The target was orotidine 5'-phosphate decarboxylase from Alphaproteobacteria.

Target sequence: MDDRLIVALDVPNALVGLELAEKLGDAVSFYKIGLGMLTGGGLALANELKQEHGKRIFLDMKFFDIGATVEAAVRGIAQYDLDFLTVHGDPHVVRAAKEGAKGKDLKILAVTILTSLDRADLDAGLIVPGDLAEITTTRAARALEAGADGVIASPREAALIRALPQAAGKLIVTPGVRPAGTAAGDQKRIETPASAIAAGADHLVVGRPIWQAADPRAAAEAIVAEIRAAAR

Starting minibinder: SEAMRQAVREFLRALVAATRNLFDKFRALARSGRLSRRGRFVVDDARVIEREIMDFLAQYLPEDEAEEFRRQLEAAMQ

Folding the sequences together gives this model.
Amino acid sequence: MDDRLIVALDVPNALVGLELAEKLGDAVSFYKIGLGMLTGGGLALANELKQEHGKRIFLDMKFFDIGATVEAAVRGIAQYDLDFLTVHGDPHVVRAAKEGAKGKDLKILAVTILTSLDRADLDAGLIVPGDLAEITTTRAARALEAGADGVIASPREAALIRALPQAAGKLIVTPGVRPAGTAAGDQKRIETPASAIAAGADHLVVGRPIWQAADPRAAAEAIVAEIRAAAR
Amino acid sequence: SEAMRQAVREFLRALVAATRNLFDKFRALARSGRLSRRGRFVVDDARVIEREIMDFLAQYLPEDEAEEFRRQLEAAMQ
């Protein structure tokens, strides 16, 4: 079973998400559920897909708060036996999340800089000047030193992060990947599945190219085939 | 603090709206005979979880506001 593809269920609620997951069937083994669905039954869907369908679940919450709050939230989430959870990569957040997940198999993934943002967005947000890749790599190293099990990184940053000593044996999970010939959508840092695998990504997150497709299953199968071809 | 209470209100409004969206879909599938056993199971779990989220967050609000949000959530799930 190839679980390098993670399908983002960016749909309005858990029943719409379940319909999509049923259409995808055994073509997809790993799903992402984000903040947008959480209040529309997302945890119930996560539990159903995990327990009754044998799927892996990435809960993409991007927690950022004081340490005590992050630890408590992660402790609650860890009871659902899910696979991945995102937090912001600030070291105090990562340490708190790891404490909350202690004794569970839940992997804590650090967000360094949101992959949908570019330098102009960072400038507007008053993020220090400098090369985006260097800032991202430094943030990744610090999050991994604090105990993160992996990081979220664009394909362009993945090779630099993979080369870090701190990243040895750690996960790189890469959103913003589009099959050849698909529209870019709202992602600002775009690469193909093949280039992301070559750069060292362990998992790729794909949403719109699959759930907006006329045939979501065929779209997912094509992406899995591309990942397999690139991984050879 | 008042900023925290306002954030809680905004989250609970979103929770109620999203719950209504889910239960509208549930009722439509039930009426058309297209609601699977798995779909019923998801909705049953969601009832429990949505209530737990409401109960946890509403404790940060004055009791009269908390009661109103609980009523709205239950109406959404009817």

All the structures and binding effects described here were predicted by computation, and none was measured.

## Step 1: T19Q

We began in the binder's first helix with T19Q, which was expected to give a weaker binder. Thr19 had only grazed the target's Thr39. With glutamine there, the complex could not be modelled reliably, so there were no new contacts to explain the result. The starting design remained the parent sequence, meaning the best so far, on which the next swap was made.

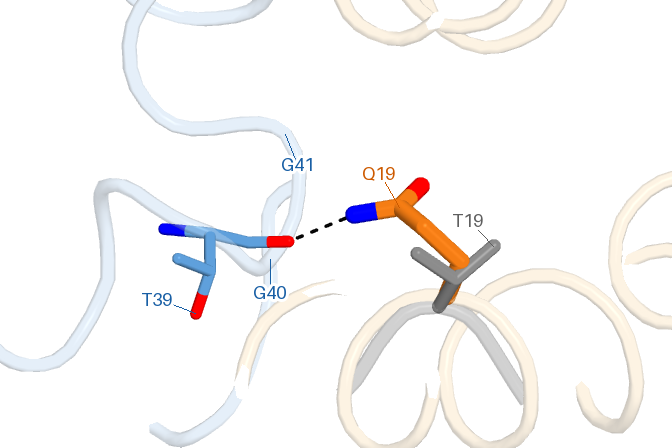
T19Q beside target Thr39, Gly40 and Gly41, with the old side chain in gray, the new one in orange and the target's residues in blue. Throughout, dashed lines are the polar contacts of just the one model drawn; the description keeps to bonds found in a majority of the models.

## Step 2: F26A

Further along that helix came F26A, and this variant was expected to be a much stronger binder. Both phenylalanine and alanine only brushed the target's Leu15, so the differences lay elsewhere. Binder Leu22 now met target Gly40, and Leu35, in a binder loop, settled against Leu15. Meanwhile, binder Lys25 and Arg38 stopped packing against target Val16 and Glu48, respectively. Removing the bulky ring plausibly let the neighbouring leucines seat better. This became the parent sequence.

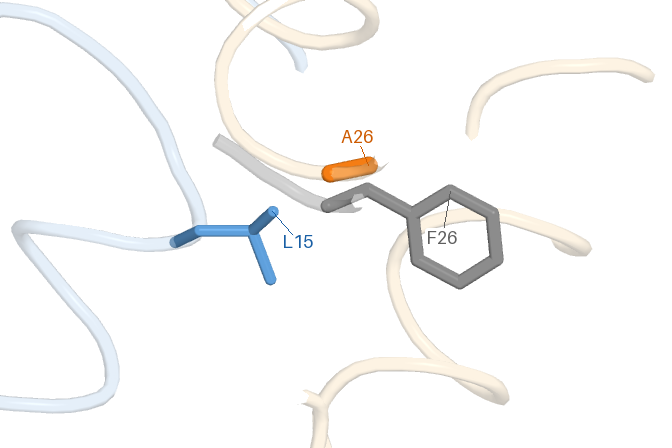
F26A next to the target's Leu15.

## Step 3: M4Y

With M4Y, near the start of the first helix, a much weaker binder was expected. Met4 had made no lasting contact with the target, whereas tyrosine rested against target Thr69. Accommodating the ring may have disturbed the fit, though the contacts alone did not explain the drop. Methionine stayed.

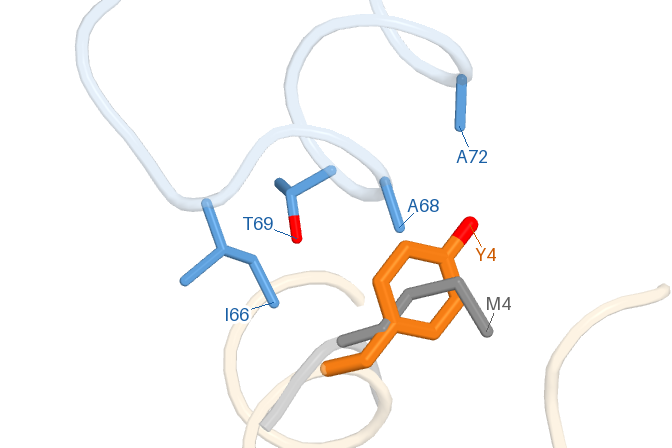
M4Y with target Ile66, Ala68, Thr69 and Ala72, the old binder superimposed on the new pose.

## Step 4: V42L

Over in the second helix, V42L left the expected binding about where it was. Valine had leaned on target Glu48, while the longer leucine reached target Ala14, Leu18, Ala44 and Leu45. That looked like a better hydrophobic match, yet it brought no clear predicted benefit, and the parent sequence kept valine.

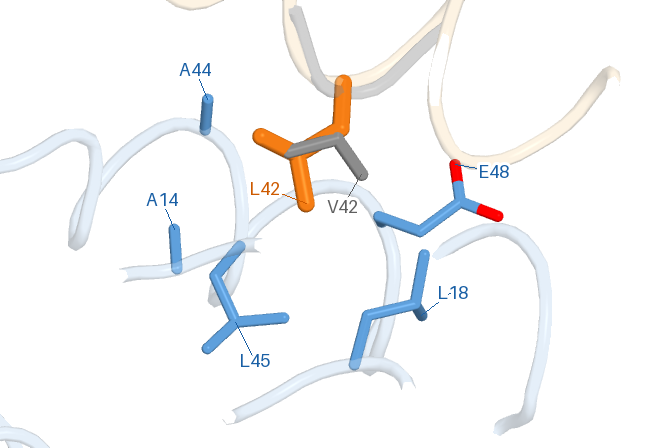
V42L among target Ala14, Leu18, Ala44, Leu45 and Glu48.

## Step 5: M4S

Back at binder position 4, M4S was expected to bind about as well as the parent sequence. Neither methionine nor the small, polar serine engaged the target consistently, which suggested that the interface needed little from this side chain. The swap was not kept.

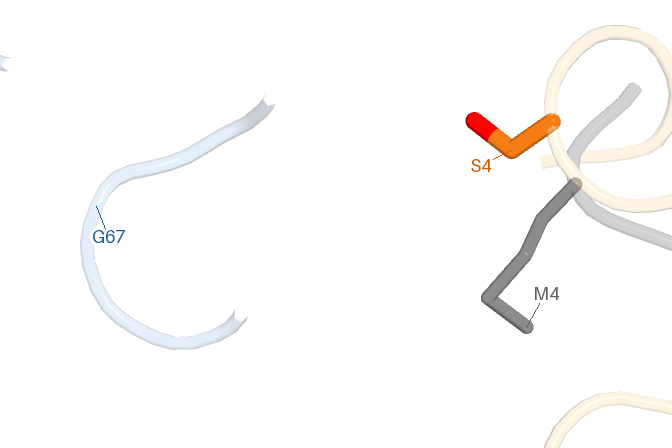
M4S shown with the target's Gly67.

## Step 6: A26L

Next came A26L in the first helix, expected to be a far weaker binder. Leucine pressed against target Leu15, which alanine had hardly reached. Binder Leu29 joined it there, and binder Lys25 regained target Val16, but binder Leu35 lost its hold on Leu15. Like phenylalanine before it, the larger residue seemed to keep that loop leucine from settling. Alanine stayed.

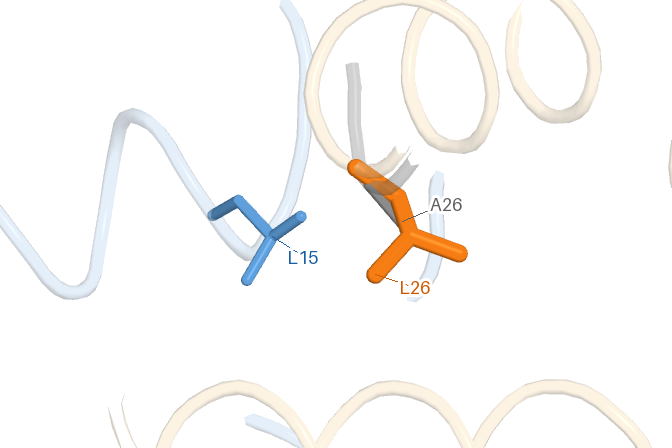
A26L alongside the target's Leu15.

## Step 7: A46F

A46F, in the second helix, was expected to make a much weaker binder. Ala46 had sat in light contact with target Gly41 and Ala44, and the phenylalanine variant yielded no trustworthy arrangement of the complex. One reasonable guess was that the gap had no room for a ring. The swap was dropped.

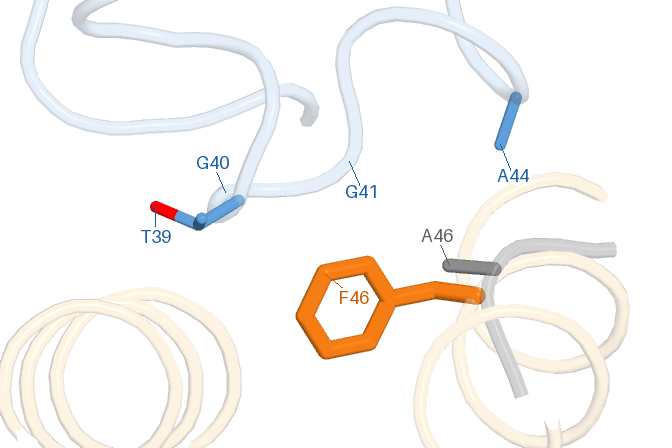
A46F with target Thr39, Gly40, Gly41 and Ala44.

## Step 8: A18W

The first-helix swap A18W gave what was expected to be a far weaker binder. Alanine had rested on target Thr39, and tryptophan kept that contact while extending to target Pro12. So large a ring probably crowded a place where the helix ran close to the target. The parent sequence was unchanged.

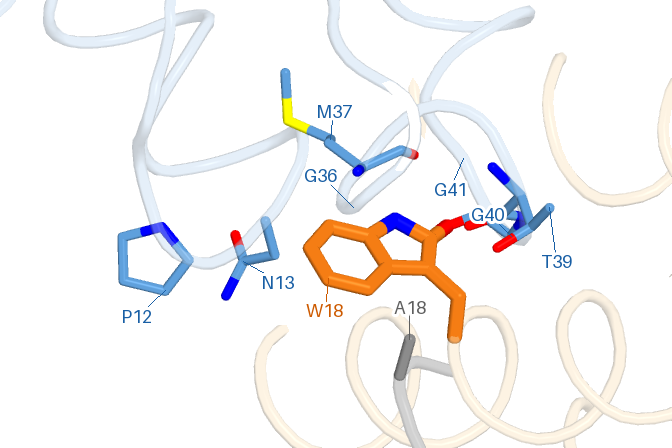
A18W amid target residues including Pro12, Asn13, Thr39 and Gly40.

## Step 9: K25Y

For K25Y, also in the first helix, the expectation was a stronger binder. In the parent sequence, lysine lay against target Leu15. Tyrosine spread across target Leu15, Val16 and Glu19, and it hydrogen-bonded to that glutamate. A ring tipped with a hydroxyl apparently suited this hydrophobic patch with an acidic edge. Binder Val42 also picked up Leu15, while binder Leu22 let go of target Gly40. The parent sequence now carried K25Y/F26A.

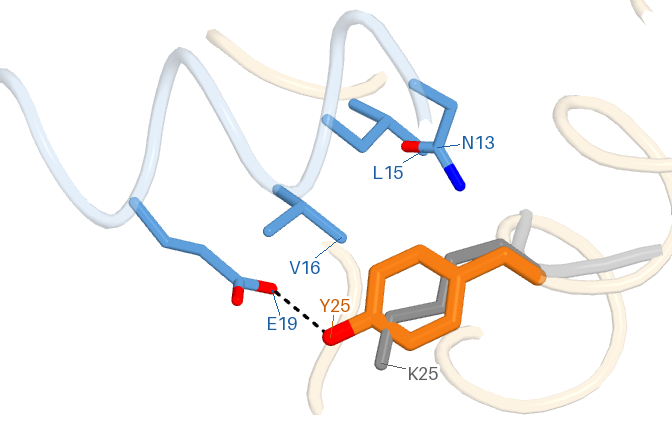
K25Y facing target Asn13, Leu15, Val16 and Glu19.

## Step 10: A18G

We returned to binder position 18 with A18G, which was expected to be a stronger binder. Glycine gave up alanine's packing and merely skimmed target Thr39 and Gly40. Around it, however, binder Phe11 gained target Leu38, binder Ala14 met Thr39, and binder Thr19 formed a backbone-to-backbone hydrogen bond with Thr39. A salt bridge from binder Arg38 to target Glu22 was lost.

Glycine usually costs a helix some stability, but here removing a methyl group seemed to allow a closer approach, consistent with tryptophan's poor showing. A18G/K25Y/F26A became the parent sequence.

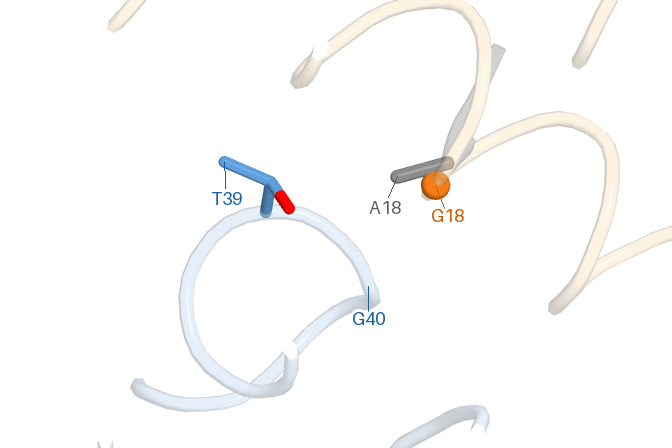
A18G opposite target Thr39 and Gly40.

## Step 11: R38N

R38N, in the second helix, was expected to produce a much weaker binder. Arginine had formed salt bridges with target Glu48 and Glu52. Asparagine offered neither the charge nor the reach, a likely reason for the loss, although the variant's placement on the target was too uncertain to confirm it. Arginine was retained.

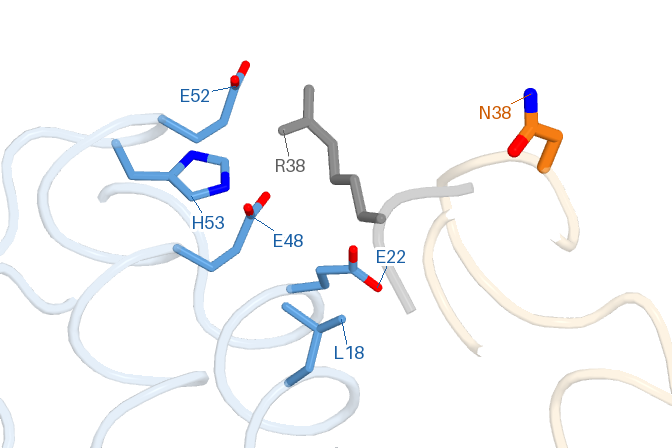
R38N near target Glu22, Glu48, Glu52 and His53, the variant superimposed on the earlier design's pose.

## Step 12: A46M

At binder position 46, A46M led to the expectation of a far weaker binder. Methionine packed against target Gly41, which alanine had only grazed. But binder Phe11 lost target Leu35, binder Leu15 lost target Thr39, and binder Asp45 came near the similarly negative Glu48 of the target. Taken with the phenylalanine result, this suggested that even a flexible side chain could be too bulky here. Alanine remained.

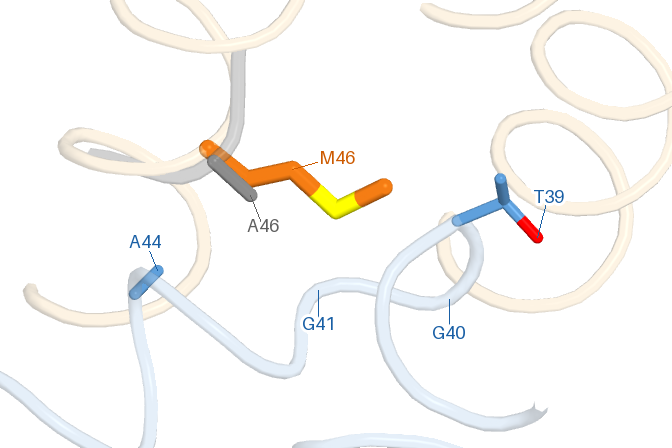
A46M beside target Thr39, Gly40, Gly41 and Ala44.

## Step 13: I49R

One turn further along the second helix, I49R was expected to be a weaker binder. Isoleucine had covered target Leu43 and Ala44, whereas arginine lay against target Tyr80. Binder Ala14, Tyr25 and Leu35 also lost their respective contacts with target Thr39, Asn13 and Leu15. A long, charged side chain was presumably a poor substitute on that nonpolar patch, and the swap was set aside.

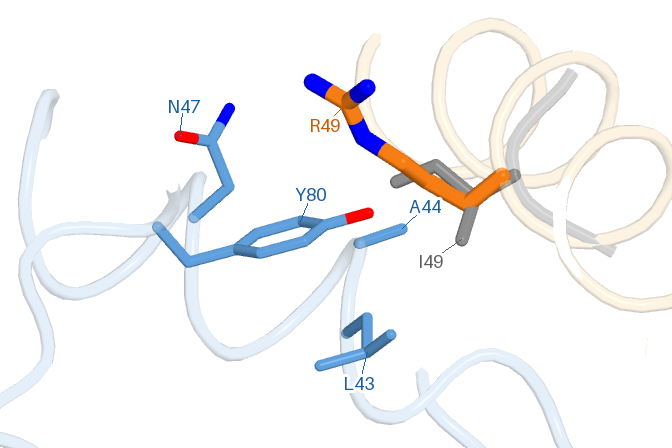
I49R with target Leu43, Ala44, Asn47 and Tyr80.

## Step 14: F11H

From F11H, in the first helix, a weaker binder was expected. Phenylalanine had nestled against target Leu35, Leu38 and Thr39, while histidine found no stable partner, probably because its ring was smaller and more polar. Binder Ala14 and Val42 came away from target Thr39 and Ala44, respectively, and binder Asp45 approached the like charge of target Glu48. Phenylalanine stayed.

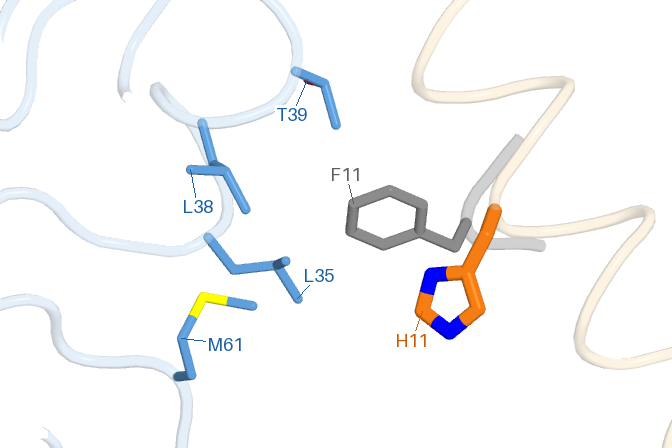
F11H near target Leu35, Leu38, Thr39 and Met61.

## Step 15: E50L

E50L, in the second helix, was expected to leave the binder about equally strong. Glutamate's hydrogen bond to the backbone of target Gly41 gave way to glancing contacts with target Leu38, Thr39 and Gly41, and binder Ala14 lost Thr39. That hydrogen bond thus appeared dispensable, but the swap was not carried forward.

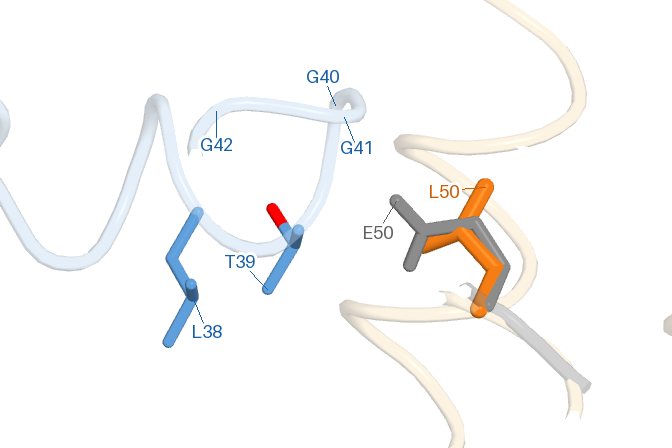
E50L along the target stretch from Leu38 to Gly42.

## What this target wanted

The best design overall was A18G/K25Y/F26A, expected to be a much stronger binder than the start, and its interface was predicted with confidence.

Final sequence: SEAMRQAVREFLRALVAGTRNLFDYARALARSGRLSRRGRFVVDDARVIEREIMDFLAQYLPEDEAEEFRRQLEAAMQ

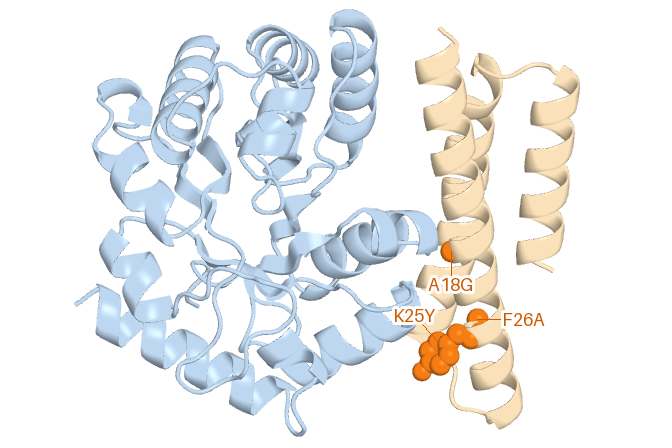
The whole final complex, with the target in pale blue, the binder in pale orange and the side chains that differ from the start as orange spheres.

So what did the predictions favor? First came hydrophobic side chains on the target's nonpolar patches. Binder Phe11 covered target Leu35, Leu38 and Thr39, and binder Ile49 covered target Leu43 and Ala44. The binder's Leu22, Tyr25, Leu35, Val42 and Val43 gathered around target Leu15. The predictions also favored partners for the target's acids: tyrosine at binder position 25 for Glu19, and a long, positive arginine at binder position 38 for Glu48 and Glu52.

Just as importantly, they favored small residues between those anchors, with glycine at binder position 18 and alanine at 26 and 46. Serine at 4, leucine at 42 and leucine at 50 were each tolerated without clear gain. The things to avoid in the binder were bulk at 18, 26 or 46, tyrosine at 4, glutamine at 19, asparagine in place of the charge at 38, and polar replacements such as histidine at 11 or arginine at 49. A larger side chain often touched more of this target while weakening predicted binding, so what seemed to count was how well it let its neighbours fit.